How does a small helical protein hold on to a surface made largely of loops? The site we are looking at, on a cytochrome c from Bacteroidota, offers exposed backbone, small hydroxyl groups and scattered nonpolar side chains, with acidic residues on the neighbouring helices. A binder has to cover the greasy patches while giving the polar groups partners to replace the water they lose.

Here is the target sequence: MITGTLLAAIAGLAWAPAQDKKLEESKARGKELYAELCITCHLADGKGMAGAIPPLAGSNYFLKNPAKAIQAIKYGLNDPIKVNGVEYSTPMAAQNISDEEIADVTTYILNTWGNKGKLITVKDVEKVKK

And here is our starting design, a minibinder of 73 residues: SLRKKIRRTRGLAEGIEEMKRILRRRMERVVREGRGDAAERMENLANQLEVVKMMLRVQKRRVRALEEELARQ

Here is the predicted structure of the unmutated complex.
């Protein structure tokens, strides 16, 4: 039993560095985009502003459906949403950035502040329609 | 580049201006419709508008600071 647990941990560590590198590179590019485009409204800690700007940190709305985050950035968000039991209706304008930049900033959002998401690819962004 | 950053920050400010216009139109609609919950809806929209105005002010200051930095180059 102990030997099997050790082998699983070693195998995970060997695979994890390559996966973590792609994710960390995307997060690093996304962090710069977040600071440039998002931080004024959603703040550095991703908590937004109660009653007006929804949190990204711990957001059940975005973490359960990453396509909703992509859609908001790509096309804007004018409909009310409910985040962690609270309704938010402040409109958000579309960001005029490339699909690669949307993928990177979305990867940052979904994997920062204790959020546990996946790498978002350009193909993930391309699939999202208005 | 500094020019690209200025362009993107101006674009963000333009988006926030659009958010302001949308909120003001919603406030006008609330008045026009005269529903029983109009006072509560107006209070929510006014709070959202004040937050959006603050964000616009911050972005305009950032644009100005970046433009001054560019002028020093």
């Amino acid at each position: 039993m102990i030997t099997g647990t050790l082998l699983a941990a070693i195998a995970g560590l060997a695979w994890a560095p390559a996966q973590d590198k792609k994710l960390e590179e995307s997060k690093a590019r996304g962090k710069e985009l977040y600071a440039e485009l998002c931080i004024t409204c959603h703040l550095a800690d991703g908590k937004g502003m109660a009653g007006a700007i929804p949190p990204l940190a711990g957001s059940n709305y975005f973490l359960k459906n990453p396509a909703k985050a992509i859609q908001a950035i790509k096309y804007g968000l004018n409909d009310p949403i409910k985040v962690n039991g609270v309704e938010y209706s402040t409109p958000m304008a579309a960001q005029n950035i490339s699909d690669e930049e949307i993928a990177d900033v979305t990867t940052y959002i979904l994997n920062t502040w204790g959020n546990k998401g996946k790498l978002i690819t350009v193909k993930d962004v391309e699939k999202v329609k208005k | 580049s500094l020019r690209k950053k200025i362009r993107r920050t101006r674009g963000l400010a333009e988006g926030i201006e659009e958010m302001k216009r949308i909120l003001r139109r919603r406030m006008e609609r609330v008045v026009r419709e005269g529903r029983g919950d109009a006072a509560e809806r107006m209070e929510n929209l006014a709070n959202q508008l004040e937050v959006v105005k603050m964000m616009l002010r911050v972005q305009k200051r950032r644009v100005r600071a970046l433009e001054e930095e560019l002028a020093r180059q």

All structures and binding effects here are computed predictions, not experimental observations.

The binder presents two helices. On the first, R8 forms salt bridges with the target's E36 and E101, L12 rests against target L37, and M19, I22 and L23 gather around target P91, while R26 reaches for loop backbone. On the second, Q48 meets target S89 and T90; V51, M54 and M55 cover a patch that includes target M49 and I53; and V58, Q59 and R62 surround target T40. Each trial builds on the running best, and its edits are kept only if it does better.

We begin with G15D, at a first-helix glycine that just grazes target A93. The edit is predicted to weaken binding, so we keep the starting design. The variant cannot be placed reliably on the target, which leaves no contacts to read. Possibly a charged side chain fits poorly where glycine needs almost no room.

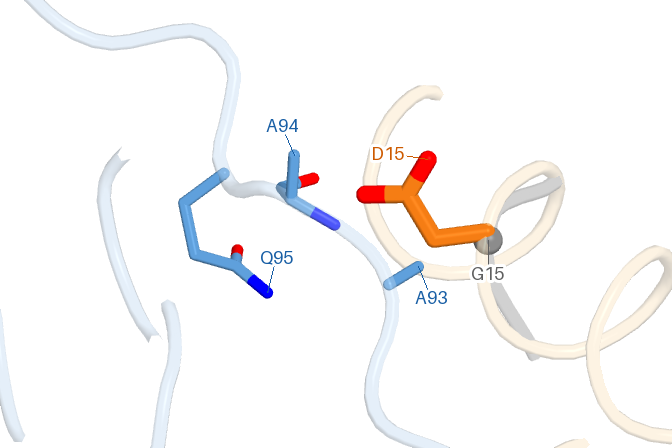
G15D is laid onto the earlier design's pose near target A93, A94 and Q95, with the old residue gray, the new one orange and the target's residues blue. Dashes in these pictures mark polar contacts in a single prediction; the description keeps to bonds found in a majority of the models.

Trial 2 is N47Y, replacing a second-helix asparagine that has no lasting contact with the target. The modelled interface improves, and this becomes the running best. The tyrosine hydrogen-bonds to the backbone of target A50 and lies against G51 and A52. Such small residues leave their loop accessible, which probably suits a flat ring with a polar tip.

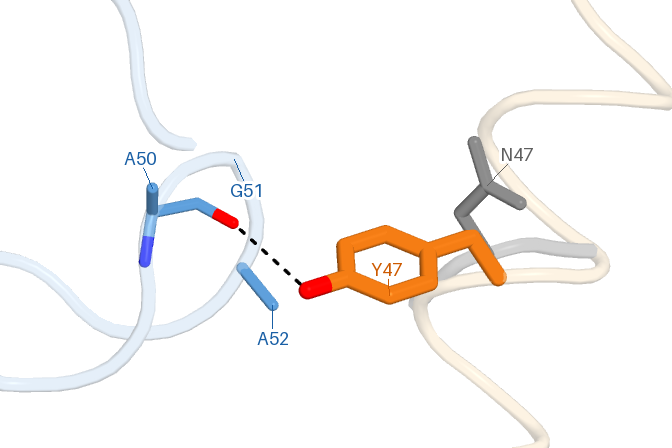
N47Y is shown beside target A50, G51 and A52.

Next comes R26Y/Q59M. Binder R26 hydrogen-bonds to the backbone of target N78 and S89, and binder Q59 bonds to target T40. Together the edits are expected to reduce affinity sharply, and both are dropped. No dependable pose emerges. Tyrosine cannot match arginine's several hydrogen-bond donors, and methionine lacks glutamine's amide, so either loss could matter.

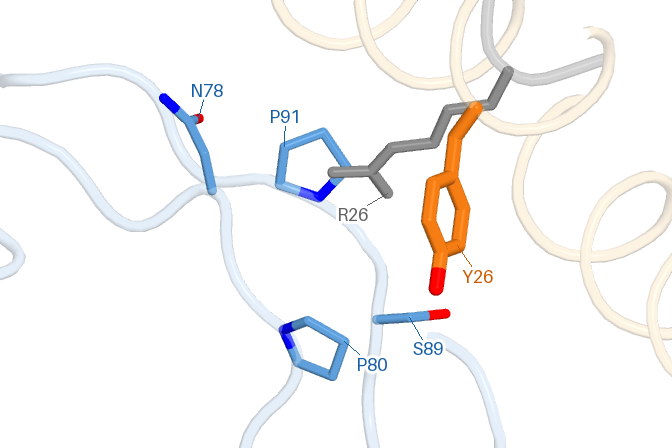
R26Y appears with target N78, P80, S89 and P91.

In L23H/Q59E, the binder's leucine against target P91 changes along with its glutamine at target T40. The modelled interaction gets much weaker, and the running best stands. Again the placement is uncertain. Histidine may be too polar for the proline patch, or glutamate may be unwelcome near the target's acidic helix; this pair cannot tell us which.

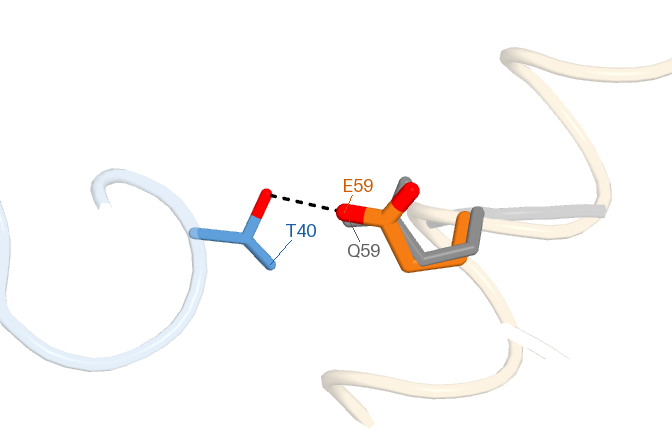
Q59E is shown next to target T40.

Trial 5, L12F, changes the first-helix leucine that leans on target L37. The modelled interface deteriorates, so leucine stays. The phenylalanine still meets L37 and also reaches target Q95, but binder M19 loses target A93, and binder R62 switches hydrogen-bond partners. The larger ring may nudge the binder out of its better fit.

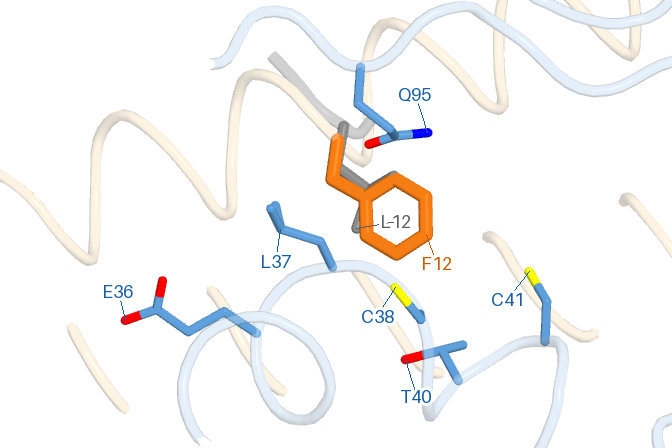
L12F is drawn among target residues including L37, C41 and Q95.

Now take M19F/R26L, both on the first helix. The methionine covers target P91, M92 and A93, and the arginine holds the target backbone at N78 and S89. This pair is predicted to weaken binding greatly and is set aside. With no trustworthy structure, we can only reason from chemistry: leucine's side chain cannot make those hydrogen bonds, and a rigid ring may follow the loop less well than methionine.

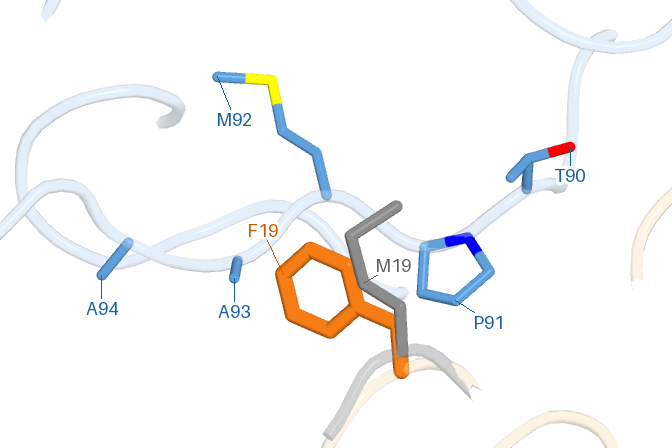
M19F is laid onto the earlier design's pose alongside target residues T90 through A94.

Trial 7 is E18N, at a first-helix glutamate with no regular partner on the target. The edit is expected to enhance affinity, and we carry it forward. The asparagine finds no partner either. Elsewhere, binder K5, V51 and R62 gain contacts with target E36, M49 and A35 respectively, while binder M19 loses target A93. The benefit seems indirect, perhaps from removing a negative charge from a binder that faces acidic residues.

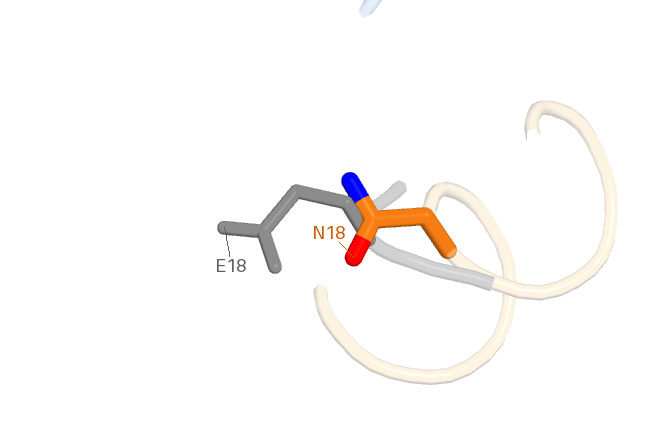
E18N is shown with no target residue near enough to draw.

On the second helix, A46T/R62K changes an alanine without steady target contact and an arginine that hydrogen-bonds to target T40 and the backbone of A35. The modelled interaction gets stronger, so both edits join the running best. Lysine keeps only the T40 bond, the new threonine stays out of contact, and binder K5 leaves target E36. These contacts do not explain the gain, and neither edit can claim it alone.

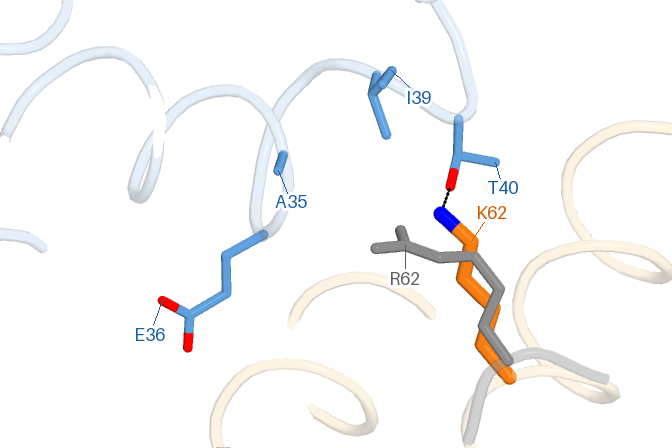
R62K appears near target A35, E36, I39 and T40.

What about R26G, at the arginine bonded to the backbone of target N78 and S89? It is predicted to weaken binding, and the arginine is retained. Glycine makes no stable contact in its place. Here position 26 changes on its own, which suggests that those backbone bonds are useful, although glycine may also loosen the helix.

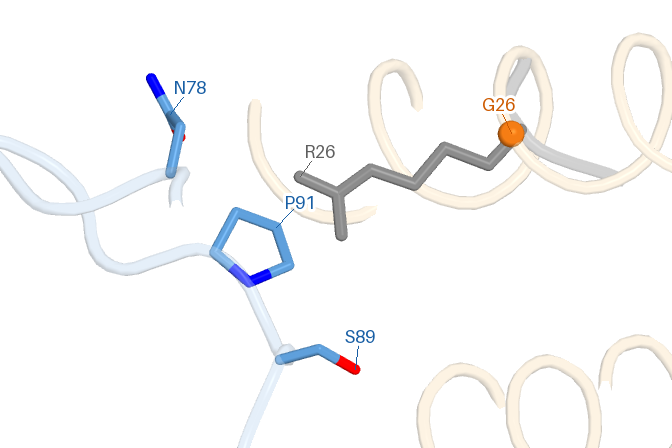
R26G is shown with target N78, S89 and P91.

Trial 10 is L12Y/Q48E. The leucine touches target L37, while the glutamine bonds to target S89 and rests on T90. The modelled interface deteriorates badly, and neither edit survives. Yet the tyrosine hydrogen-bonds to the backbone of target L37, C38 and C41, and the glutamate trades the S89 bond for bonds to T90. Binder K62 also shifts from target T40 to A35. The new bonds may fail to repay the cost of stripping water from a hydroxyl and a carboxylate.

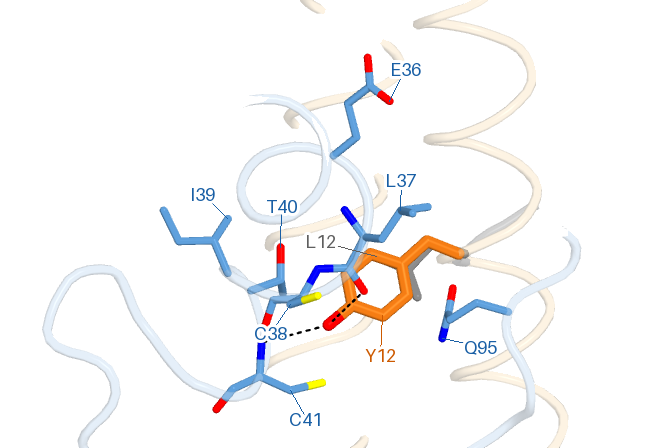
L12Y is drawn with target residues E36 through C41, and Q95.

In K4N/M19Y, both on the first helix, the lysine only brushes target E36 and the methionine sits on target P91. The pair is expected to reduce affinity substantially, so the running best is unchanged. The asparagine remains marginal, whereas the tyrosine spreads over target P91, M92 and A93 and bonds to the A93 backbone. Those added contacts leave the loss unexplained; a strained fit for the ring or the missing positive charge might contribute.

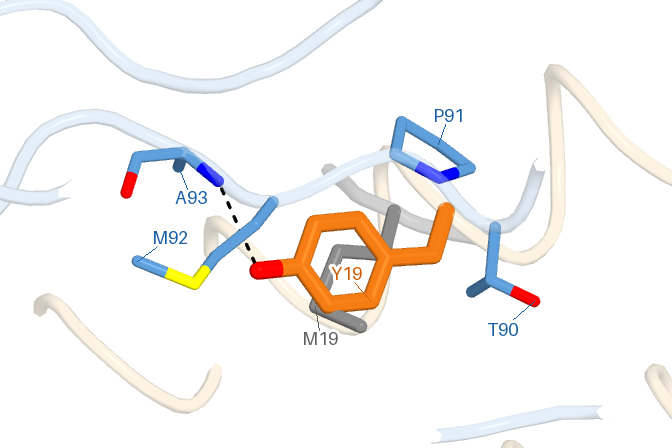
M19Y appears alongside target T90, P91, M92 and A93.

Trial 12 combines R8A/Q48M/K62R. Binder R8 pairs with target E36 and E101, Q48 bonds to target S89, and K62 bonds to target T40. The modelled interaction becomes far weaker, and the set is discarded. Alanine gives up both salt bridges, methionine touches target T90 without the S89 bond, and arginine turns to the backbone of target E36. The lost polar contacts are a plausible cause, even though binder K4 picks up a salt bridge to E101.

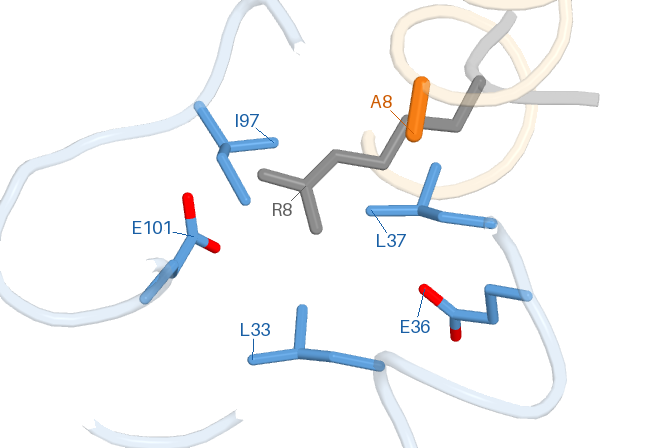
R8A is shown with target L33, E36, L37, I97 and E101.

Next is M55A, at a second-helix methionine lying against target C41 and I53. Predicted binding is about the same, so the edit is not adopted. Alanine only skims target T40 and C41. Meanwhile binder M19 gains target M92 and A93, and binder R8 loses its bridge to target E36. Either M55 contributes little, or these adjustments offset its removal.

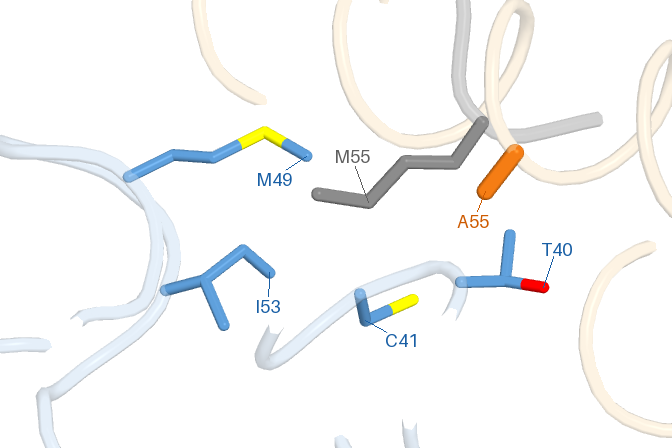
M55A is drawn near target T40, C41, M49 and I53.

R29K/N44S/M55A changes that same methionine plus one residue on each helix, neither in sustained contact with the target. The modelled interaction holds roughly level, and we stay with the running best. K29 and S44 remain unengaged and A55 makes only glancing contact. Additions elsewhere, including a bond from binder Q48 to target T90, apparently bring no net benefit.

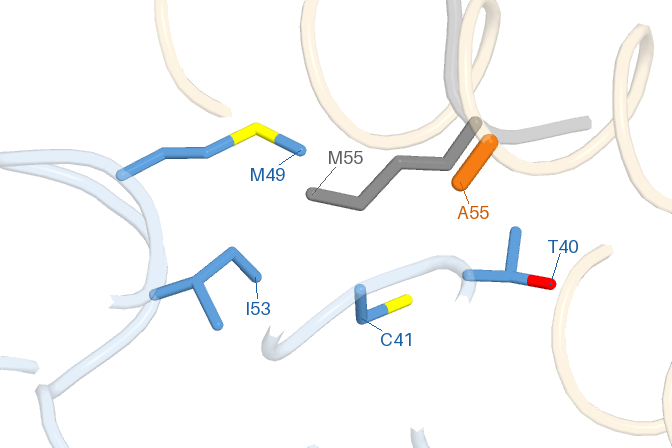
M55A, as part of R29K/N44S/M55A, appears with target T40, C41, M49 and I53.

Trial 15 is L12D/I16K/Y47F. The leucine meets target L37, the isoleucine grazes target C41, and the tyrosine lies on the target loop, bonded to A50. These edits are predicted to weaken binding severely, and none is kept. Aspartate hardly reaches L37, lysine stays peripheral, and phenylalanine preserves the ring contacts without the hydrogen bond. Binder K62 also loses target T40. Charges at formerly nonpolar positions and the missing hydroxyl could each play a part.

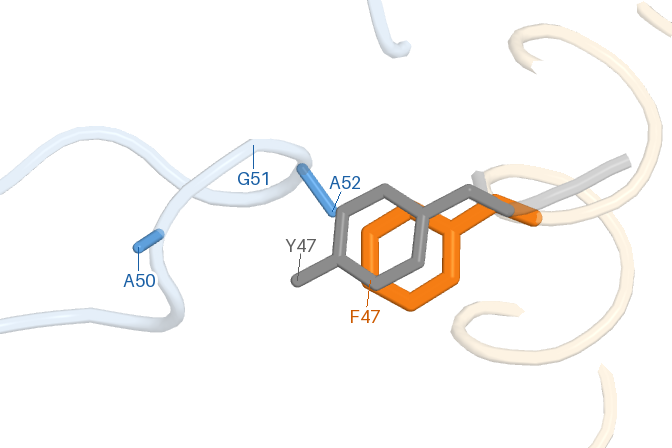
Y47F is shown beside target A50, G51 and A52.

R41Q replaces a second-helix arginine that has no consistent target contact. Expected affinity is essentially unchanged, and so the running best remains. The glutamine is equally uninvolved, as we might expect if this position faces solvent.

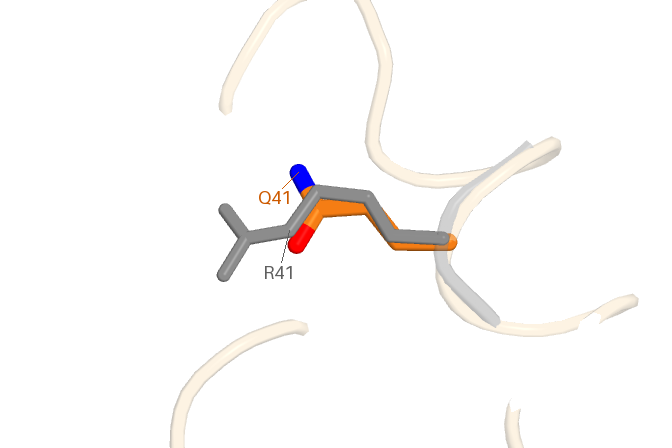
R41Q is shown without target residues, none being close enough to draw.

Trial 17 is T9A/R41Q/M55A. Binder T9, on the first helix, and R41 have no settled partners, while M55 touches target C41 and I53. The modelled interface improves, giving a new running best. A9 and Q41 stay out of contact, and A55 scarcely reaches the target. Binder M19 gains target M92, K62 moves from target T40 to the A35 backbone, and R8 keeps its salt bridges with less packing against target E36. Since R41Q and M55A each change little alone, the gain may come from helix-favouring alanine at position 9 or from the combination.

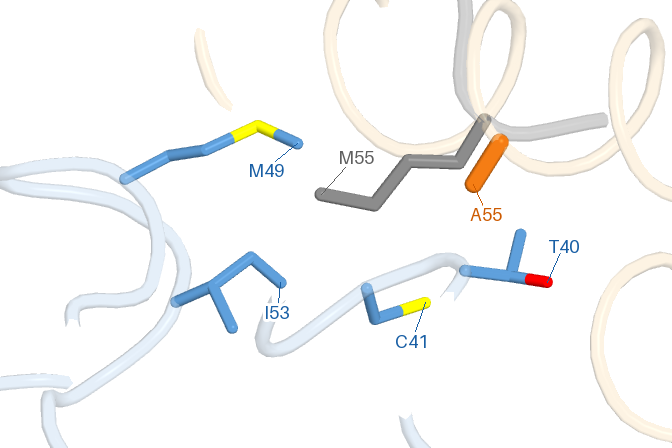
M55A, as part of T9A/R41Q/M55A, is drawn with target T40, C41, M49 and I53.

That design is the overall best. It carries T9A/E18N/R41Q/A46T/N47Y/M55A/R62K, its interface is modelled with confidence, and it is predicted to bind far more strongly than the start.

Here is its sequence: SLRKKIRRARGLAEGIENMKRILRRRMERVVREGRGDAAEQMENLTYQLEVVKMALRVQKRKVRALEEELARQ

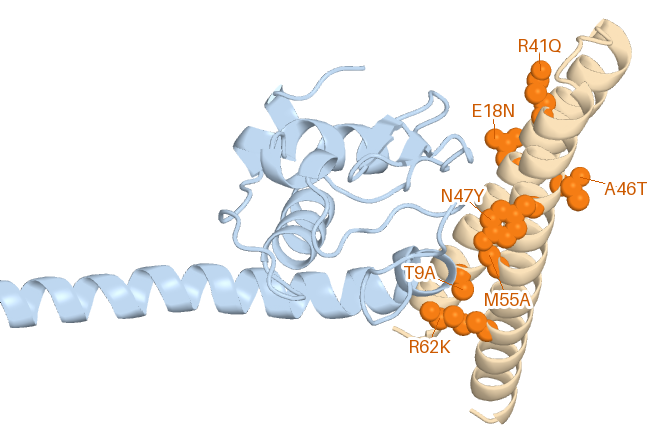
The whole final complex shows the target in pale blue and the binder in pale orange, with side chains that differ from the start as orange spheres.

So what does this target want? On the binder's first helix, the predictions favor arginine at 26 for the backbone of target N78 and S89, and leucine at 12 against target L37. They also keep R8 between target E36 and E101, and the nonaromatic, nonpolar M19, I22 and L23 around target P91. On the second helix, they favor tyrosine at 47 on the target's A50 to A52 loop, with V51 covering the nonpolar patch beside it. Neutral amides at 48 and 59 serve target S89 and T40, supported by binder V58 and K62, while position 55 can be small.

The predictions argue against aspartate at binder position 15, aromatic rings at 12 and removing R26. With less certainty, because those edits come in groups, they also discourage rings at 19, losing R8, and acids or methionine at 48 and 59. They favor preserving this fit over simply adding contacts, and they leave room for gains at positions that make no steady contact at all.